# A minibinder against Staphylococcus devriesei Cas2

The target was the CRISPR-associated endonuclease Cas2 from Staphylococcus devriesei.

Target sequence: SYRFMRVLLMFDLPVETKQQRRIYSKFRKRLIEDGFLMMQYSIYIKSVINKDAADLTIRRVNAFFT

Starting minibinder: MYLLITIVIEEDGDEMSIRVLVKAKISEDEEREFEAEYREIEDEEDKIELLREIFEFLKESGVSGKFYFVLISSDGDFVRLPLDELEKFLEEQ

Modelled complex:
Amino acid sequence: SYRFMRVLLMFDLPVETKQQRRIYSKFRKRLIEDGFLMMQYSIYIKSVINKDAADLTIRRVNAFFT
Amino acid sequence: MYLLITIVIEEDGDEMSIRVLVKAKISEDEEREFEAEYREIEDEEDKIELLREIFEFLKESGVSGKFYFVLISSDGDFVRLPLDELEKFLEEQ
């Protein structure tokens, strides 16, 4: 199959306080657990098989900040 | 304050489409979002227009500093630009 979908995340989170660094570490861990691979600092990518999987991935990422 | 840029890239044979969601939290009470979908991406001008729209959203939202953008070409290459250099790049196009 030639159908490929990728989710690319780029982010900038504050890391000046201990709590902010803890949140950053937690977010990074959640991305890894969800199947993302780190390309560079603050840049992560994940291959998904279809639009529904991409939408679910987006919802899970956004939910971290609510 | 945070910035989250999510880009979904779909490739189906020779066709490429890109969906972009930008979420910027400016303060505890202010959050801004931009979402767009670009179908049938065929050349560099299509990608430059995408960058232009994202940049204008960030500019209007007051986002500044050391953010980076990653572009994905039809060949799968990534172009990484700091926000200050993105403005200059777009002016040269």
């Amino acid at each position: 199959s030639y159908r490929f979908m990728r989710v690319l995340l780029m982010f900038d989170l504050p890391v000046e306080t201990k709590q902010q660094r803890r949140i950053y570490s937690k977010f990074r861990k959640r991305l890894i657990e969800d199947g993302f691979l780190m390309m560079q600092y603050s840049i992560y990518i994940k291959s998904v098989i279809n639009k529904d999987a991409a939408d679910l991935t987006i919802r899970r990422v956004n939910a971290f900040f609510t | 304050m945070y910035l989250l840029i999510t880009i979904v890239i779909e490739e189906d044979g020779d066709e490429m489409s890109i969906r972009v969601l930008v979420k910027a939290k400016i303060s505890e009470d202010e959050e801004r979002e931009f979402e767009a979908e670009y179908r049938e991406i065929e050349d560099e001008e299509d990608k430059i227009e995408l960058l232009r729209e994202i940049f204008e959203f960030l500019k209007e939202s007051g986002v500044s500093g050391k953010f980076y953008f990653v572009l994905i070409s039809s060949d799968g290459d990534f172009v990484r630009l700091p926000l200050d250099e993105l403005e200059k790049f777009l002016e040269e196009q």

Every structure and outcome described here was computed, and nothing was measured at the bench.

## The binder's periphery

The first round changed the binder's Leu81 to Asp, which was predicted to impair binding. Neither side chain made a lasting contact with Cas2 from this spot in the fifth strand. Elsewhere, the binder's Arg19 replaced its Arg39 as the like charge near the target's Lys51, which hardly explains the result. A carboxylate in place of a greasy side chain may have unsettled the binder's own sheet. Leu81 stayed.

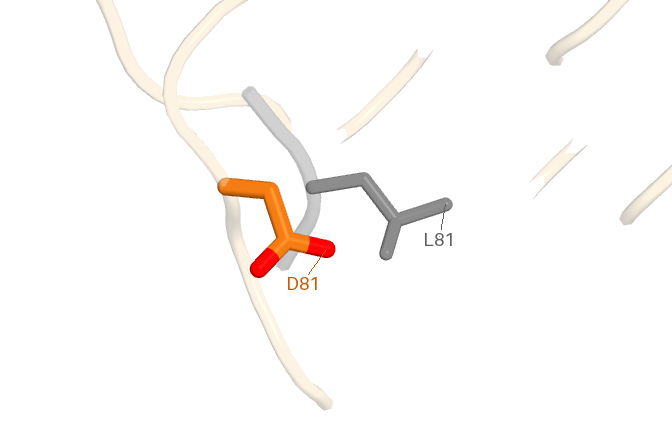
Leu81 to Asp, with the old side chain gray and the new one orange; target residues are blue in the close-ups, but none is near enough to appear here. Throughout, dashed lines are the polar contacts of just the one model drawn; a bond that most other predictions lack is treated as absent in the text.

Changing the binder's Gly65 to Ala left computed binding about where it was. This loop position had no stable contact with the target before or after, so the methyl group had little to offer. The starting sequence remained the working design.

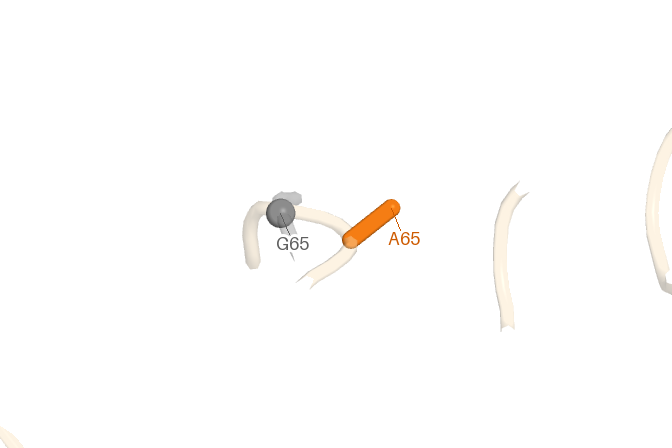
Gly65 to Ala, with no target residue near enough to be drawn.

## The paired strands

Round three changed the binder's Tyr2 to Arg and Asp12 to Glu, and computed binding went up. These positions lay at opposite ends of its first strand, which paired with a target strand through backbone hydrogen bonds. Arg2 kept the tyrosine's contacts with the target's Leu13 and Phe65 and added a hydrogen bond to the Phe65 backbone. Arginine suits such a site because it has a hydrocarbon stem and a hydrogen-bonding tip.

The binder's Asp12 had only grazed the target's Tyr2 and Arg3, whereas the longer Glu12 hydrogen-bonded to the target's Ser1 and lay against Arg3. The binder's Lys23 also met the target's Asn62, while its Thr6 lost touch with the target's Ile58. Either substitution could have supplied the gain, and both entered the working design.

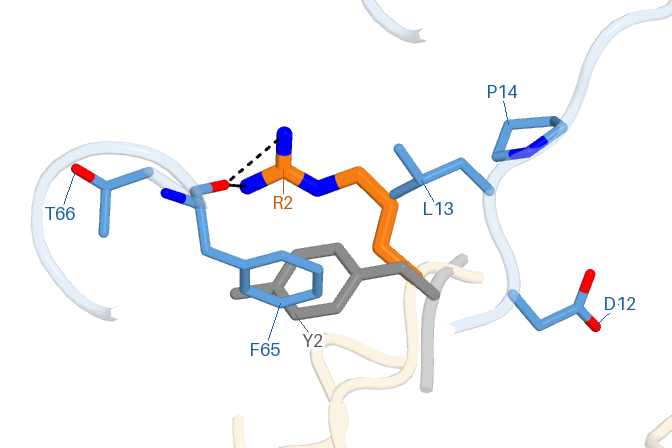
Tyr2 to Arg beside the target's Asp12, Leu13, Pro14, Phe65 and Thr66.

Next came the binder's Leu3 to Gly, and computed binding fell sharply. The backbone hydrogen bond to the target's Asp12 survived, and the only contact lost was between the binder's Lys23 and the target's Asn62. That seems too little for so large a drop. Glycine is a poor strand former and leaves a gap where leucine sat, so it probably loosened the pairing strand. Leu3 was retained.

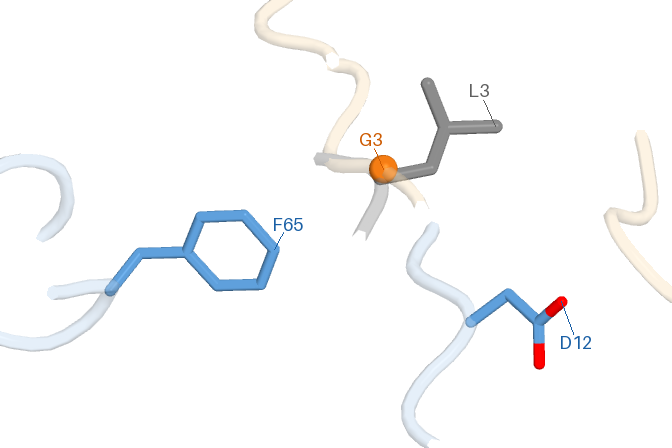
Leu3 to Gly near the target's Asp12 and Phe65.

Shortening the binder's Glu10 to Asp was predicted to be harmless. Aspartate no longer lay along the target's Arg3 but kept the salt bridge to it, as well as the contact with the target's Met5. Either acid apparently sufficed, and the working design kept Glu10.

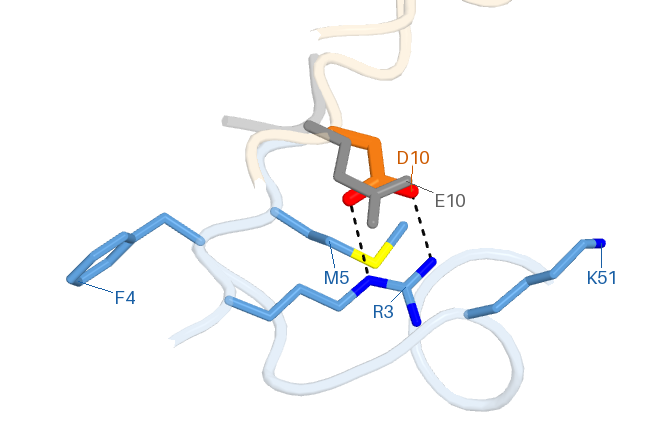
Glu10 to Asp with the target's Arg3, Phe4, Met5 and Lys51.

Round six combined the binder's Ile7 to Val with Ile9 to Met, with little effect on predicted binding. Their backbone hydrogen bonds, to the target's Leu8 and Arg6 respectively, both held. The smaller Val7 still touched Leu8 but no longer reached the target's Met10. The strand seemed to tolerate this modest hydrophobic exchange, though neither substitution was kept.

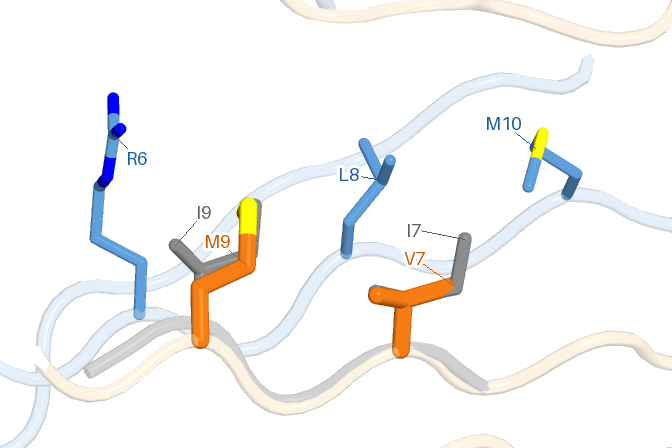
Ile7 to Val and Ile9 to Met alongside the target's Arg6, Leu8 and Met10.

With the binder's Glu11 to Tyr, computed binding was again essentially unchanged. Glutamate had formed a salt bridge with the target's Arg6. Tyrosine gave that up and settled against the target's Phe4, preserving the backbone hydrogen bond to that residue. The aromatic contact may have offset the lost charge pair. Glu11 remained.

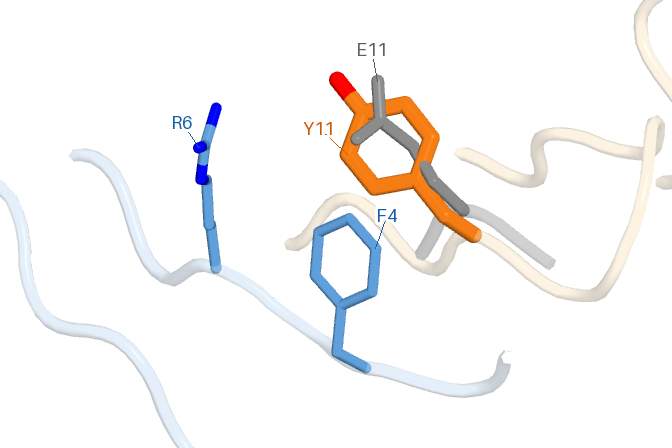
Glu11 to Tyr next to the target's Phe4 and Arg6.

## The surrounding sheet and helix

The binder's Val70 to Met, in the fourth strand, was predicted to be neutral. Valine had touched the target's Met10 and Ile43; methionine kept Ile43 and traded Met10 for Met39. The binder's Arg80 also reached the target's Gln40. This looked like an even exchange within a hydrophobic patch, and it was not adopted.

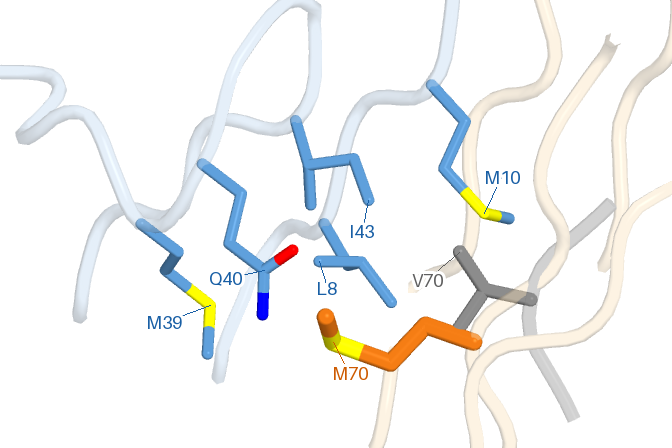
Val70 to Met among the target's Leu8, Met10, Met39, Gln40 and Ile43.

Changing the binder's Leu21 to Met made no appreciable difference to predicted binding. From the second strand, both side chains rested on Ile58 in a target helix, as one might expect of nonpolar residues of similar size. Leu21 stayed.

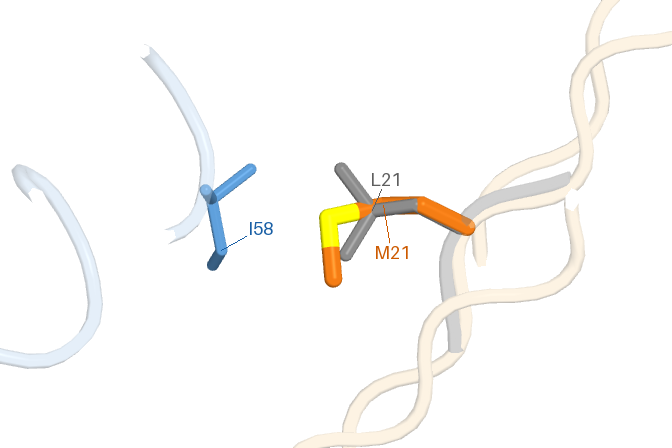
Leu21 to Met against the target's Ile58.

In round ten, the binder's Ser61 to Leu was predicted to improve binding. Neither residue held a contact with Cas2 from this position in the binder's helix. New contacts appeared elsewhere, as the binder's Val70, Phe78 and Arg80 met the target's Leu8, Arg6 and Gln40, respectively. Leucine favors helices and buries well, so it may have firmed up the fold behind the binding surface. Leu61 joined the working design.

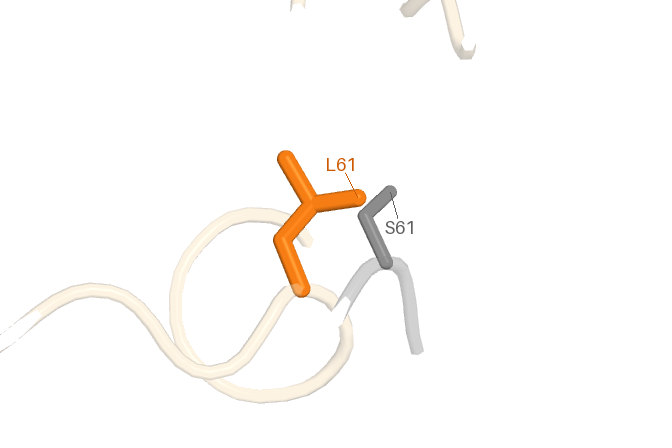
Ser61 to Leu, with no target residue close enough to show.

## The rim and the outer strands

The binder's Arg2 to Gly, together with Arg19 to Gln, drove computed binding down. In the working model, Arg2 had touched the target's Leu13, Pro14 and Phe65 and hydrogen-bonded to the backbone of Phe65 and Thr66; glycine only brushed that area. Gln19 removed the like-charge pairing with the target's Lys51 but also the salt bridge to its Asp55. The binder's Lys23, Val70 and Phe78 lost contacts too. The cost could not be divided between the substitutions, and both arginines were retained.

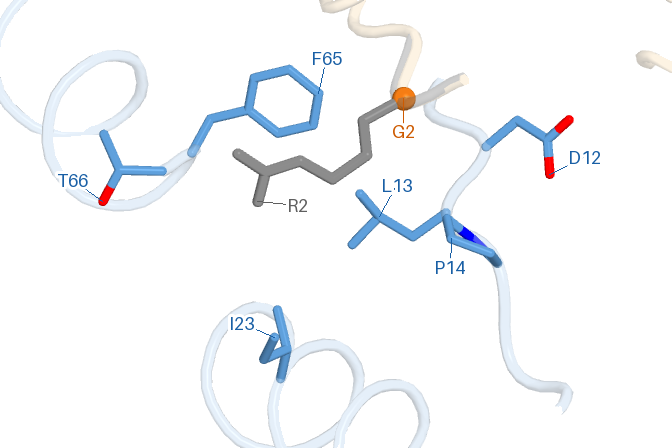
Arg2 to Gly near the target's Asp12, Leu13, Pro14, Phe65 and Thr66.

Round twelve changed the binder's Asp77 to Val, which was predicted to be helpful. This loop residue had no persistent target contact in either form. The binder's Ile9 gained the target's Leu8 and its Ile72 gained Ile45, while its Leu4 slipped from the target's Leu9 and its Val70 from Leu8 and Met10. That mixed exchange gives no clear explanation, although valine may have altered how the loop set the neighboring strands. Val77 was carried forward.

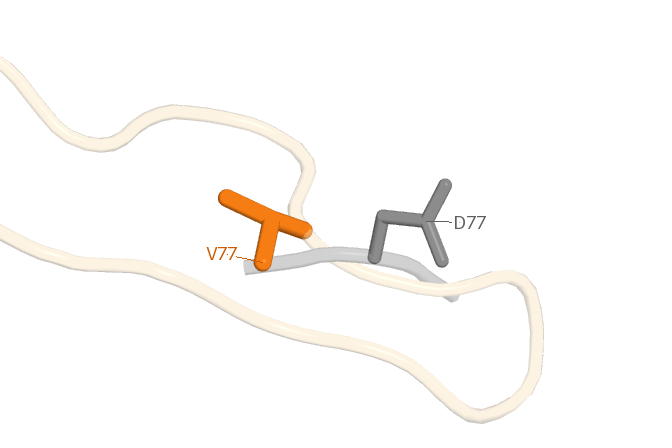
Asp77 to Val, with no target residue in drawing range.

When the binder's Phe69 to Gln was combined with Ile72 to Leu, computed binding dropped steeply. In the fourth strand, Phe69 had rested on the target's Met10 and Ile72 on its Ile45. Gln69 scarcely reached Met10, and Leu72 held no contact. The binder's Phe67 also lost the target's Met10 and Phe11, and its Ile9 lost Leu8, although Val70 regained Met10. A polar amide in a greasy patch and a differently branched side chain could each have spoiled the fit. Neither was kept.

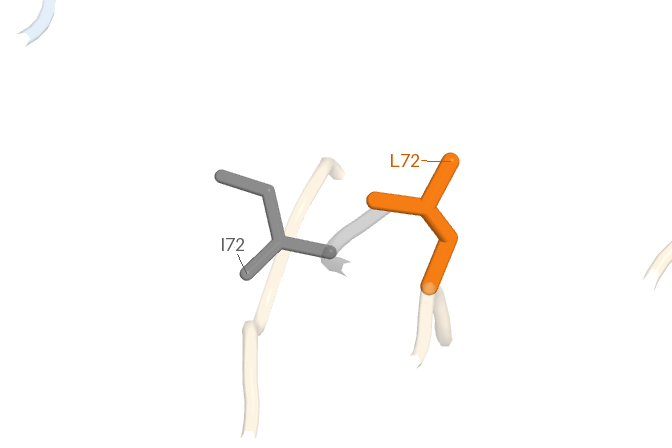
Ile72 to Leu, with the old binder laid onto the new pose and no target residue near enough to be drawn.

The binder's Lys25 to Glu was predicted to be harmless. Lysine had lain against the target's Phe65 from the second strand, and glutamate made only glancing contact. Since even a charge reversal was tolerated, this contact probably contributed little. Lys25 stayed.

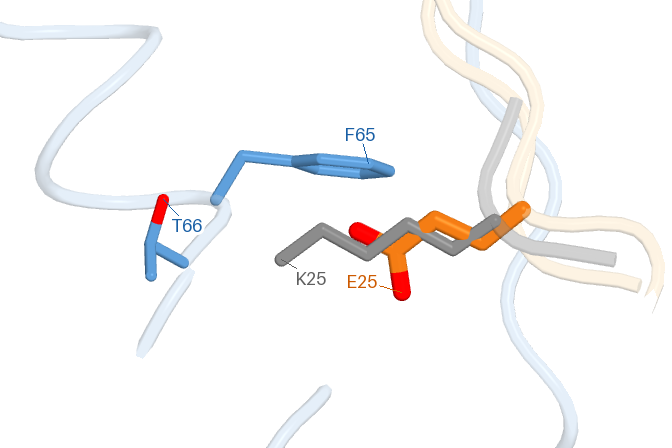
Lys25 to Glu beside the target's Phe65 and Thr66.

## Along the first strand

Round fifteen paired the binder's Met1 to Tyr with Ile7 to Arg and was predicted to impair binding severely. The complex could not be modelled reliably, so there were no new contacts to read. Met1 had only skimmed the target's Asp12 and Pro14, while Ile7 had sat mid-strand against its Leu8 and Met10. A charge in that nonpolar site is the likelier culprit, but the substitutions were not tested separately. Both were discarded.

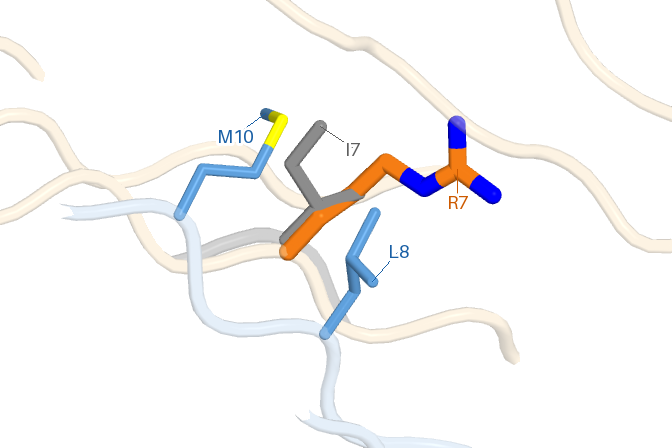
Ile7 to Arg with the target's Leu8 and Met10.

Changing the binder's Glu11 to Leu sent computed binding far down. Like tyrosine earlier, leucine kept the backbone hydrogen bond to the target's Phe4, leaned on that residue and lost the salt bridge to Arg6. The missing salt bridge alone therefore seems an insufficient explanation. The binder's Ile9, Lys25 and Ile72 lost contacts while its Leu4, Val70 and Phe78 gained some, suggesting a shifted fit. Leucine may have been a poorer partner for Phe4 than an aromatic ring, though the working design had also changed since the tyrosine round. Glu11 was retained.

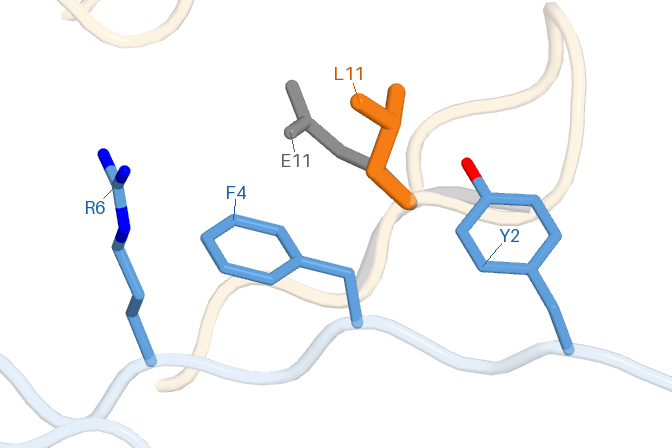
Glu11 to Leu near the target's Tyr2, Phe4 and Arg6.

## What the target wants from a binder

The best design came from round twelve and carried Tyr2 to Arg, Asp12 to Glu, Ser61 to Leu and Asp77 to Val. It was predicted to bind far better than the starting sequence, with a confidently modelled interface.

Final minibinder: MRLLITIVIEEEGDEMSIRVLVKAKISEDEEREFEAEYREIEDEEDKIELLREIFEFLKELGVSGKFYFVLISSDGVFVRLPLDELEKFLEEQ

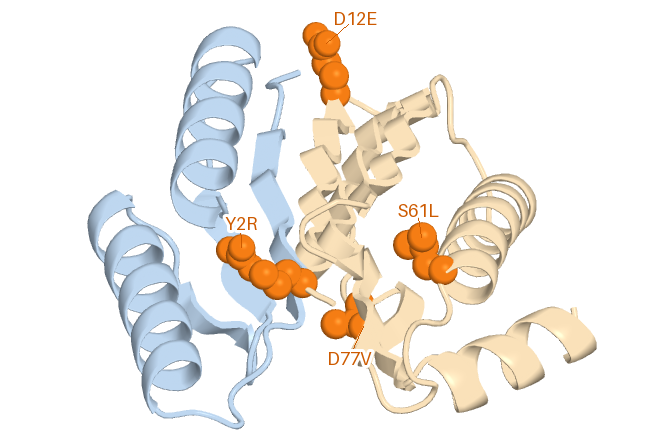
The final complex, with the target pale blue, the binder pale orange and the side chains that differ from the start as orange spheres.

The predictions favored a well-supported strand whose residues 3, 5, 7, 9 and 11 hydrogen-bonded to the target's backbone from Asp12 back to Phe4. Nonpolar side chains suited its middle. The binder's Ile5, Ile7 and Ile9, backed by Phe67, Phe69, Val70 and Ile72, covered the target's Leu8, Met10, Ile43 and Ile45. On the other face, the binder's Leu4 and Val8 met the target's helical Ile58, Val61 and Phe65.

At the edges, the models favored long polar side chains: Arg2 reaching the backbone of the target's Phe65, acids at 10, 11 and 12 beside the target's Arg3 and Arg6, and Arg19 opposite its Asp55. Away from the interface, they preferred hydrophobic residues at binder positions 61, 77 and 81.

The predictions argued against glycine at binder position 3, leucine at 11 and aspartate at 81. On the less certain evidence of paired substitutions, they also discouraged removing Arg2 and Arg19, and placing charged or polar side chains against the target's Leu8 and Met10.